# Substitutions in a nanobody against a Crinkler effector domain

The target is a Crinkler effector protein N-terminal domain-containing protein from Glomeromycetes.

Target sequence: MSTDGTPITLWCLEYGSNSFSVTIGNNNSIFDLKKAIFEEISVPDNVKAKNLRLWNVNVEESQLESNTPDDLMTVENEIKIASQKVGNTFYGVQDNNIRVVVKVPVATGESIIFSQRDIA

Starting nanobody, numbered sequentially along the chain: QVQLQESGGGLVQAGGSLRLSCAASGSISSIYNAGWYRQAPGKEREQVAGIDSDGNTAYADSVKGRFTISRDNDTVYLQMNSLKPEDTAVYYCAAEVVLLDRGGRLADYWGQGTQVTVSS

A model of the two together, with the target as the first chain:
Amino acid sequence: MSTDGTPITLWCLEYGSNSFSVTIGNNNSIFDLKKAIFEEISVPDNVKAKNLRLWNVNVEESQLESNTPDDLMTVENEIKIASQKVGNTFYGVQDNNIRVVVKVPVATGESIIFSQRDIA
Amino acid sequence: QVQLQESGGGLVQAGGSLRLSCAASGSISSIYNAGWYRQAPGKEREQVAGIDSDGNTAYADSVKGRFTISRDNDTVYLQMNSLKPEDTAVYYCAAEVVLLDRGGRLADYWGQGTQVTVSS
Repeated sequence: MSTDGTPITLWCLEYGSNSFSVTIGNNNSIFDLKKAIFEEISVPDNVKAKNLRLWNVNVEESQLESNTPDDLMTVENEIKIASQKVGNTFYGVQDNNIRVVVKVPVATGESIIFSQRDIA
Repeated sequence: QVQLQESGGGLVQAGGSLRLSCAASGSISSIYNAGWYRQAPGKEREQVAGIDSDGNTAYADSVKGRFTISRDNDTVYLQMNSLKPEDTAVYYCAAEVVLLDRGGRLADYWGQGTQVTVSS
């Protein structure tokens, strides 16, 4: 996992599961971020890093009511552009707030469906 | 409260067709992403079809060419043609729903399931 630019630590919450952190450079892409996250989580064999769905959030973990935080995810804050730079996506990363919610598509066959155009 | 309710299941002879519907009710603005899943006795639940907010679709290889997913604002459909005994399962819809009074917030819901039985 190459770091390009200034390293930052992003705290992530896997939807329905546990939080974790990744270190990523501010000049790295969102695709690079997905690859870093992919290494930290367990996914079905046919799920690729590109299939992960990410939301840009900012919340203290102690304030979360559950590990399924539906009220944090909106159509507007889903990170949909894989080539976008991390440094242009996350500002003011200086504490341990959760900055990313990650959903893993459900996949038991050859296709990963429920997921958006990264899969279809 | 939001609910998803499947309908259209039943008993059909091999080679026949069924059309499943999944109606979302409650305080919803729209269905954002949706999919159909199935589970046969003793097997893991598998996704058979998905549709995203742009209308892109994806299918499991086992149903490709035979099943068609479609949607409108509050309903998801699965047209199942050329049915085989192997298609016998409980069929579930699942959707990411945009909540009406939550500023574009997304929440996941599952239906109760509808039985499809294909006889030889």

All structures and binding effects here are inferred by computation, not observed.

## Round 1

Problem: The binder's N33, in CDR1, grazes target R53 and F114. Is it true that N33R would leave predicted binding unaffected?

Solution: No, predicted binding drops, and we keep the starting design. No reliable pose emerges. A long, positive side chain may be unwelcome beside target R53.

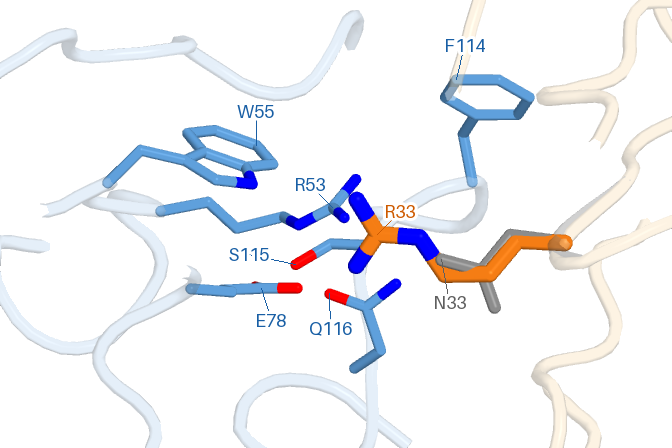
N33R overlaid on the earlier pose near target R53 and F114, with the old side chain gray, the new one orange and target residues blue. The close-ups each come from a single predicted structure, whose polar contacts are dashed; the description keeps to bonds found in a majority of the models.

## Round 2

Problem: The binder's G35 (CDR1) brushes target F114, and its A58 (CDR2) has no steady partner. With G35M+A58V, is the binder predicted to hold more firmly?

Solution: No, about as firmly, so neither is adopted. In a shifted pose, M35 rests against target F114, V58 meets target G109 and I112, and binder Q47 reaches target A107. Extra packing need not bring a net gain.

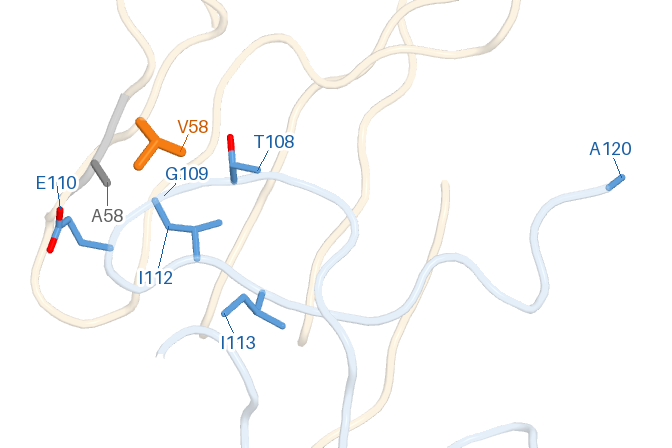
A58V with target G109 and I112.

## Round 3

Problem: In CDR3, the binder's R105 lies against target D71, and its A107 skims target D70. Is R105I+A107E a predicted improvement over the working design?

Solution: No, it is a large step backward and is dropped. The complex cannot be placed with confidence. Removing a positive charge and adding a negative one probably suits these two helical aspartates poorly.

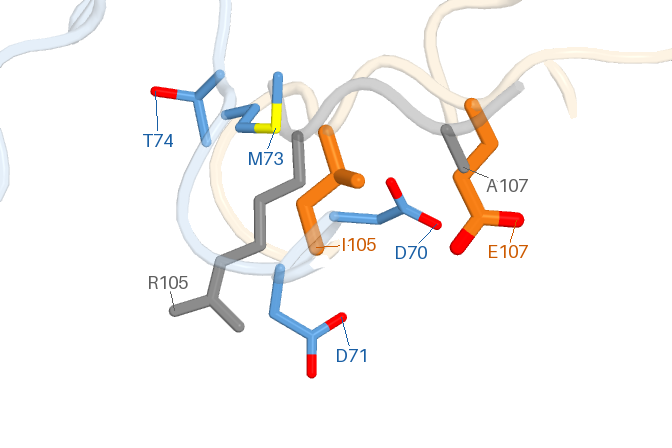
R105I+A107E with target D70 and D71.

## Round 4

Problem: The binder's G50 (CDR2) has no steady contact, while its A107 lightly touches target D70. G50A+A107F: keep or toss, on predicted binding?

Solution: Toss; predicted binding worsens sharply, with no dependable pose. An aromatic ring may be a poor neighbor for target D70, but we cannot separate the two substitutions.

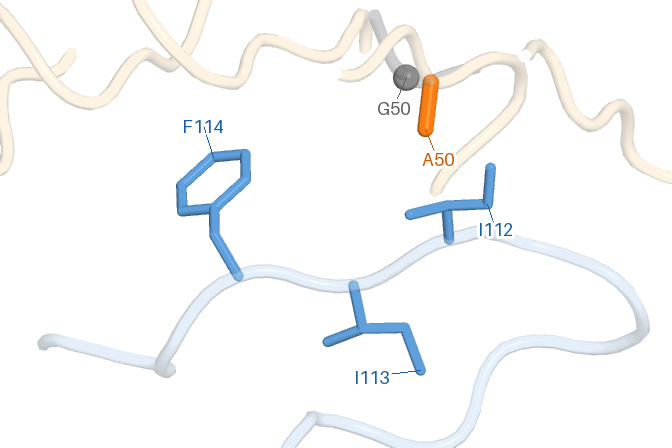
G50A with target I112, I113 and F114.

## Round 5

Problem: The binder's S53, in CDR2, makes no lasting contact. Is it true that S53E would leave predicted binding unaffected?

Solution: No, predicted binding rises, and S53E enters the working design. The glutamate just reaches K80 in a target loop. Contact is light, but attraction between opposite charges plausibly helps.

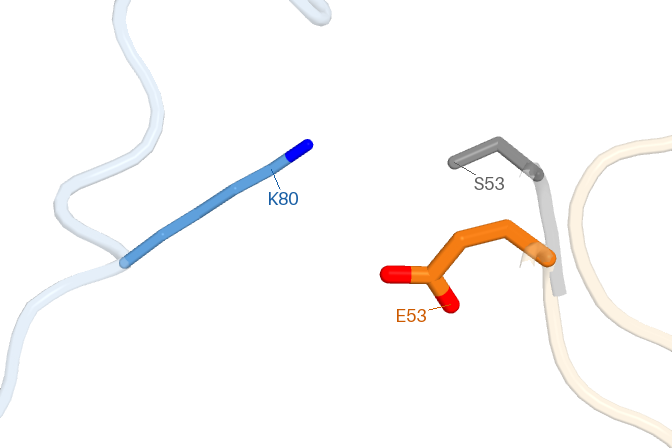
S53E with target K80.

## Round 6

Problem: The binder's N56 (CDR2) has no steady partner. Its L106 (CDR3) nestles against target W55, T74 and V75, with a backbone hydrogen bond to target M73. Would N56S+L106T give a firmer predicted hold?

Solution: No, a far weaker one, so we discard it. No convincing pose is found. Short, polar threonine probably covers this largely hydrophobic patch less well than leucine, though N56S may contribute.

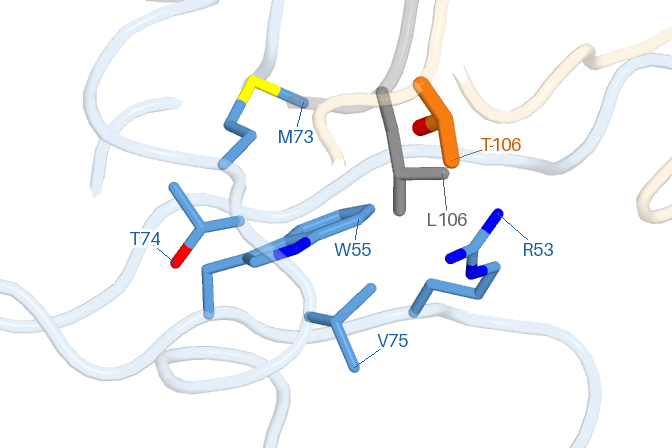
L106T with target W55, M73, T74 and V75.

## Round 7

Problem: In CDR3, the binder's G104 and L106 form backbone hydrogen bonds with target V75 and M73 respectively, and L106 covers the patch around target W55. Is G104S+L106D a predicted improvement?

Solution: No, it is a major setback and is rejected. The pose becomes uncertain. Burying aspartate against hydrophobic residues is likely costly, and serine may disfavor the backbone shape that glycine allows.

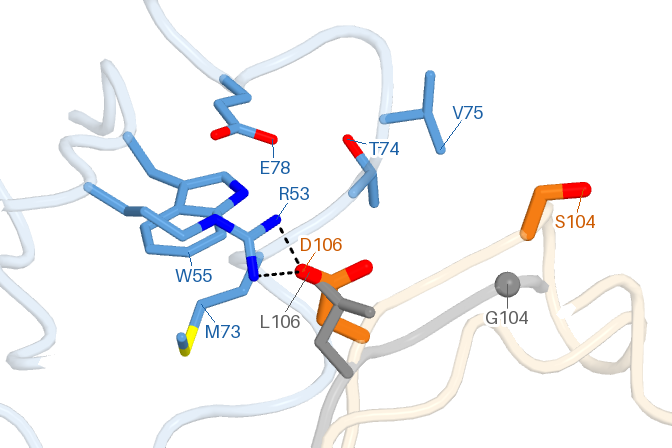
G104S+L106D with target W55, M73 and V75.

## Round 8

Problem: The binder's G50 now grazes target I112, and its A94 (CDR3) has no stable contact. G50F+A94R: keep or toss, on predicted binding?

Solution: Either; predicted binding is about the same, and the working design stays. The pose shifts, with F50 brushing target Q116 and R94 near the like-charged target K103. Binder R45 gains a backbone hydrogen bond to target G109, while binder A58 and L106 lose packing on target S111 and W55 respectively. Gains and losses may cancel.

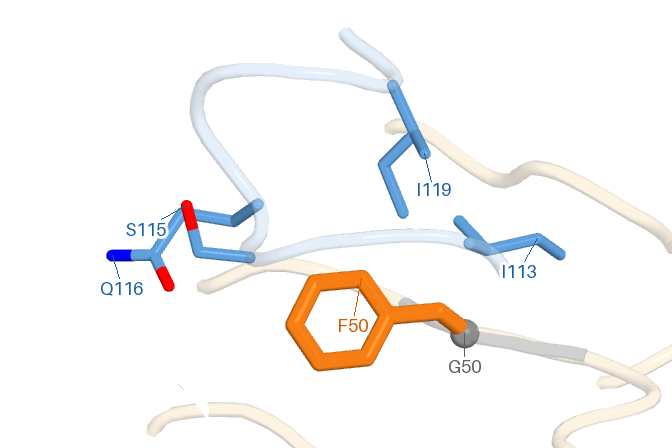
G50F with target I113 and Q116, the old binder overlaid on the new pose.

## Round 9

Problem: The binder's E96, in CDR3, forms salt bridges with R53 and K103 on the target's strands. Is it true that E96I would leave predicted binding unaffected?

Solution: No, predicted binding falls steeply, and E96 stays. The variant has no trustworthy pose. Isoleucine cannot form salt bridges, which likely leaves both positive charges poorly compensated.

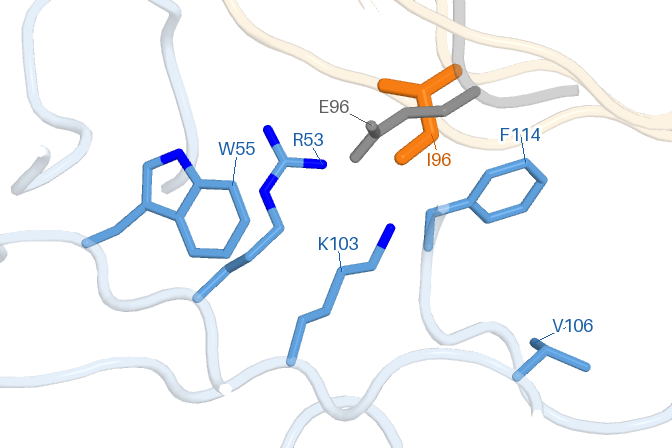
E96I with target R53 and K103.

## Round 10

Problem: The binder's R105 rests on target D71, and its L106 engages target W55, M73, T74 and V75. With R105Y+L106G, is the modelled hold firmer?

Solution: No, it is weaker, and the pair is set aside. In a shifted pose, Y105 lies against target R53, V75 and E78, hydrogen bonding to E78. G106 has no steady contact, and binder Y32 and G104 lose their packing and backbone bond, respectively, with target V75. Tyrosine may only partly replace what leucine supplied.

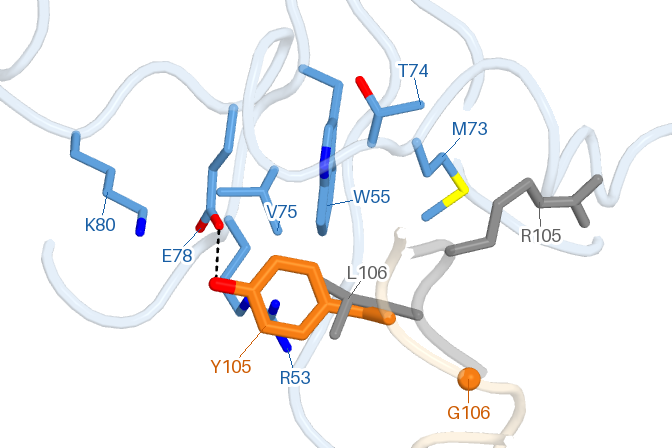
R105Y+L106G with target R53, W55, V75 and E78.

## Round 11

Problem: The binder's N56 has no persistent target contact. Is N56D a predicted improvement over the working design?

Solution: No, it is on par and is not adopted here. Aspartate finds no steady partner either, which may explain the indifference. The pose shifts, and binder Q47 leaves target I112.

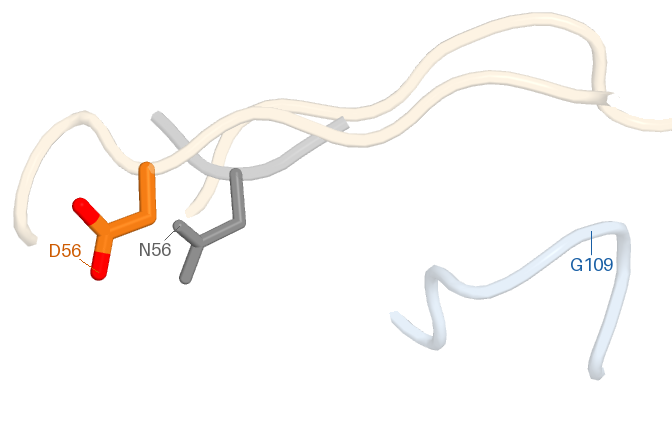
N56D with target G109.

## Round 12

Problem: The binder's A107 makes only glancing contact with target D70. A107K: keep or toss, on predicted binding?

Solution: Keep; predicted binding improves, and A107K joins S53E. Lysine settles against target D70, and binder V98 gains packing on target V75, while binder Q47 loses it on target I112. Length and positive charge probably suit this acidic spot, consistent with the poor showing of the pairs containing A107E and A107F.

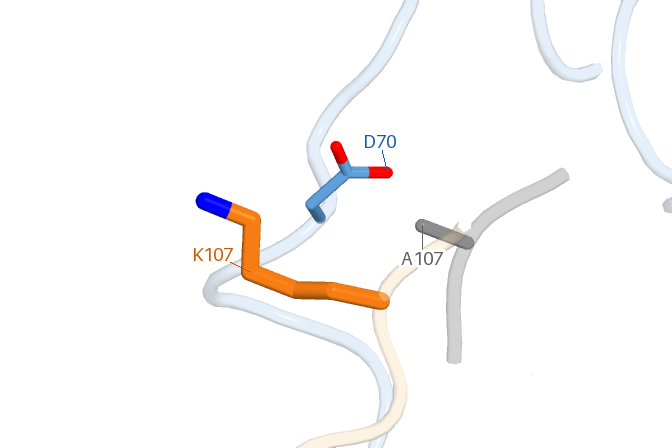
A107K with target D70.

## Round 13

Problem: The binder's N56 now brushes target S111 and I113, while its L100 (CDR3) has no steady contact. Is it true that N56D+L100P would leave predicted binding unaffected?

Solution: No, predicted binding rises, and both are carried forward. Neither new residue steadily touches the target. However, binder G103 gains backbone hydrogen bonds to target V75 and E76, while binder R105 loses a salt bridge to target D71. Proline may favor a helpful loop shape. N56D alone was neutral in an earlier design, but L100P is never tested alone, so the credit remains uncertain.

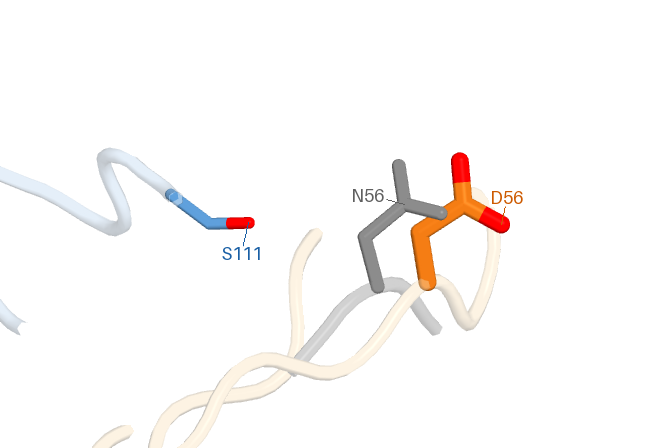
N56D with target S111.

## Round 14

Problem: The binder's E96 still bridges target R53 and K103. With E96D, which keeps the charge, is the binder predicted to hold more firmly?

Solution: No, much less firmly, so glutamate remains. D96 pairs with target R117 instead, as does binder D108, and binder Q47 loses its hydrogen bond and packing with target T108. Taken with E96I, this suggests that the position needs both negative charge and glutamate's reach.

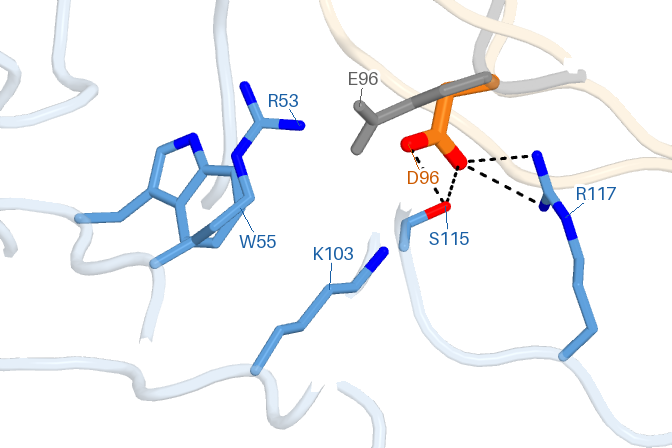
E96D with target R53, K103 and R117.

## Round 15

Problem: The binder's E53 now forms a salt bridge with target K80, although the like-charged target E78 is close. Its D101 (CDR3) has no steady partner. Is E53S+D101L a predicted improvement?

Solution: No, it is a step backward and is not kept. S53 only skims target K80, L101 finds no stable contact, and binder Q47 lets go of target T108. Losing the salt bridge is a likely cause, in line with round 5, though D101L may also matter.

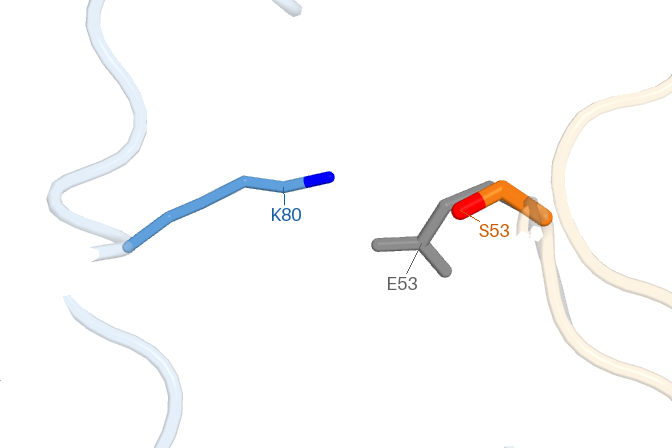
E53S with target K80.

## Round 16

Problem: The binder's G103, in CDR3, makes backbone hydrogen bonds with target V75 and E76. G103L: keep or toss, on predicted binding?

Solution: Toss; predicted binding worsens. L103 merely grazes target T74, both backbone bonds disappear, and binder Q47 loses its hydrogen bond to target T108. Glycine's small size and flexibility probably let the two backbones meet.

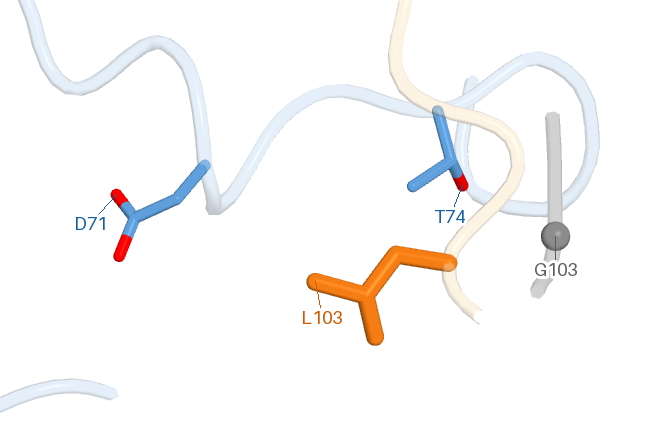
G103L with target D71 and T74, the old binder overlaid on the new pose.

## What the target wants

The best design carries S53E+N56D+L100P+A107K. It is predicted to bind far better than the start, with a confidently modelled interface.

Final sequence: QVQLQESGGGLVQAGGSLRLSCAASGSISSIYNAGWYRQAPGKEREQVAGIDEDGDTAYADSVKGRFTISRDNDTVYLQMNSLKPEDTAVYYCAAEVVLPDRGGRLKDYWGQGTQVTVSS

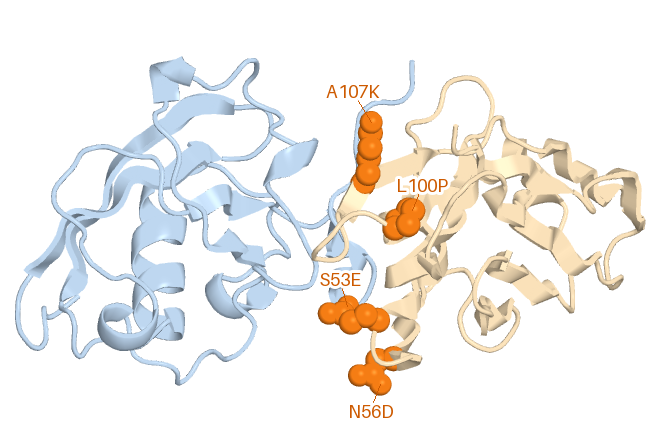
The whole final complex, with the target pale blue, the binder pale orange and side chains that differ from the start as orange spheres.

The predictions favor a CDR3 that lies closely along the target loop from M73 to E76. Binder glycines 103 and 104 supply backbone hydrogen bonds, and hydrophobic L106 covers target W55, T74 and V75, with binder Y32 and V98 also resting on V75. Proline at binder position 100 may support this arrangement.

They also favor matched charges: glutamate at binder position 96 for target R53 and K103, with binder D108 also pairing with K103; glutamate at 53 for target K80; and long, positive side chains at 105 and 107 beside target D71 and D70. The binder's framework residues Y37, R45, Q47 and W110 add contacts along the target stretch from T108 to I119, though none is tested by substitution.

The predictions argue against shortening or neutralizing binder E96, placing arginine at 33, or putting leucine at 103. Small or polar replacements for L106, and acidic or aromatic ones at 107, also look unfavorable, although that evidence comes only from paired substitutions.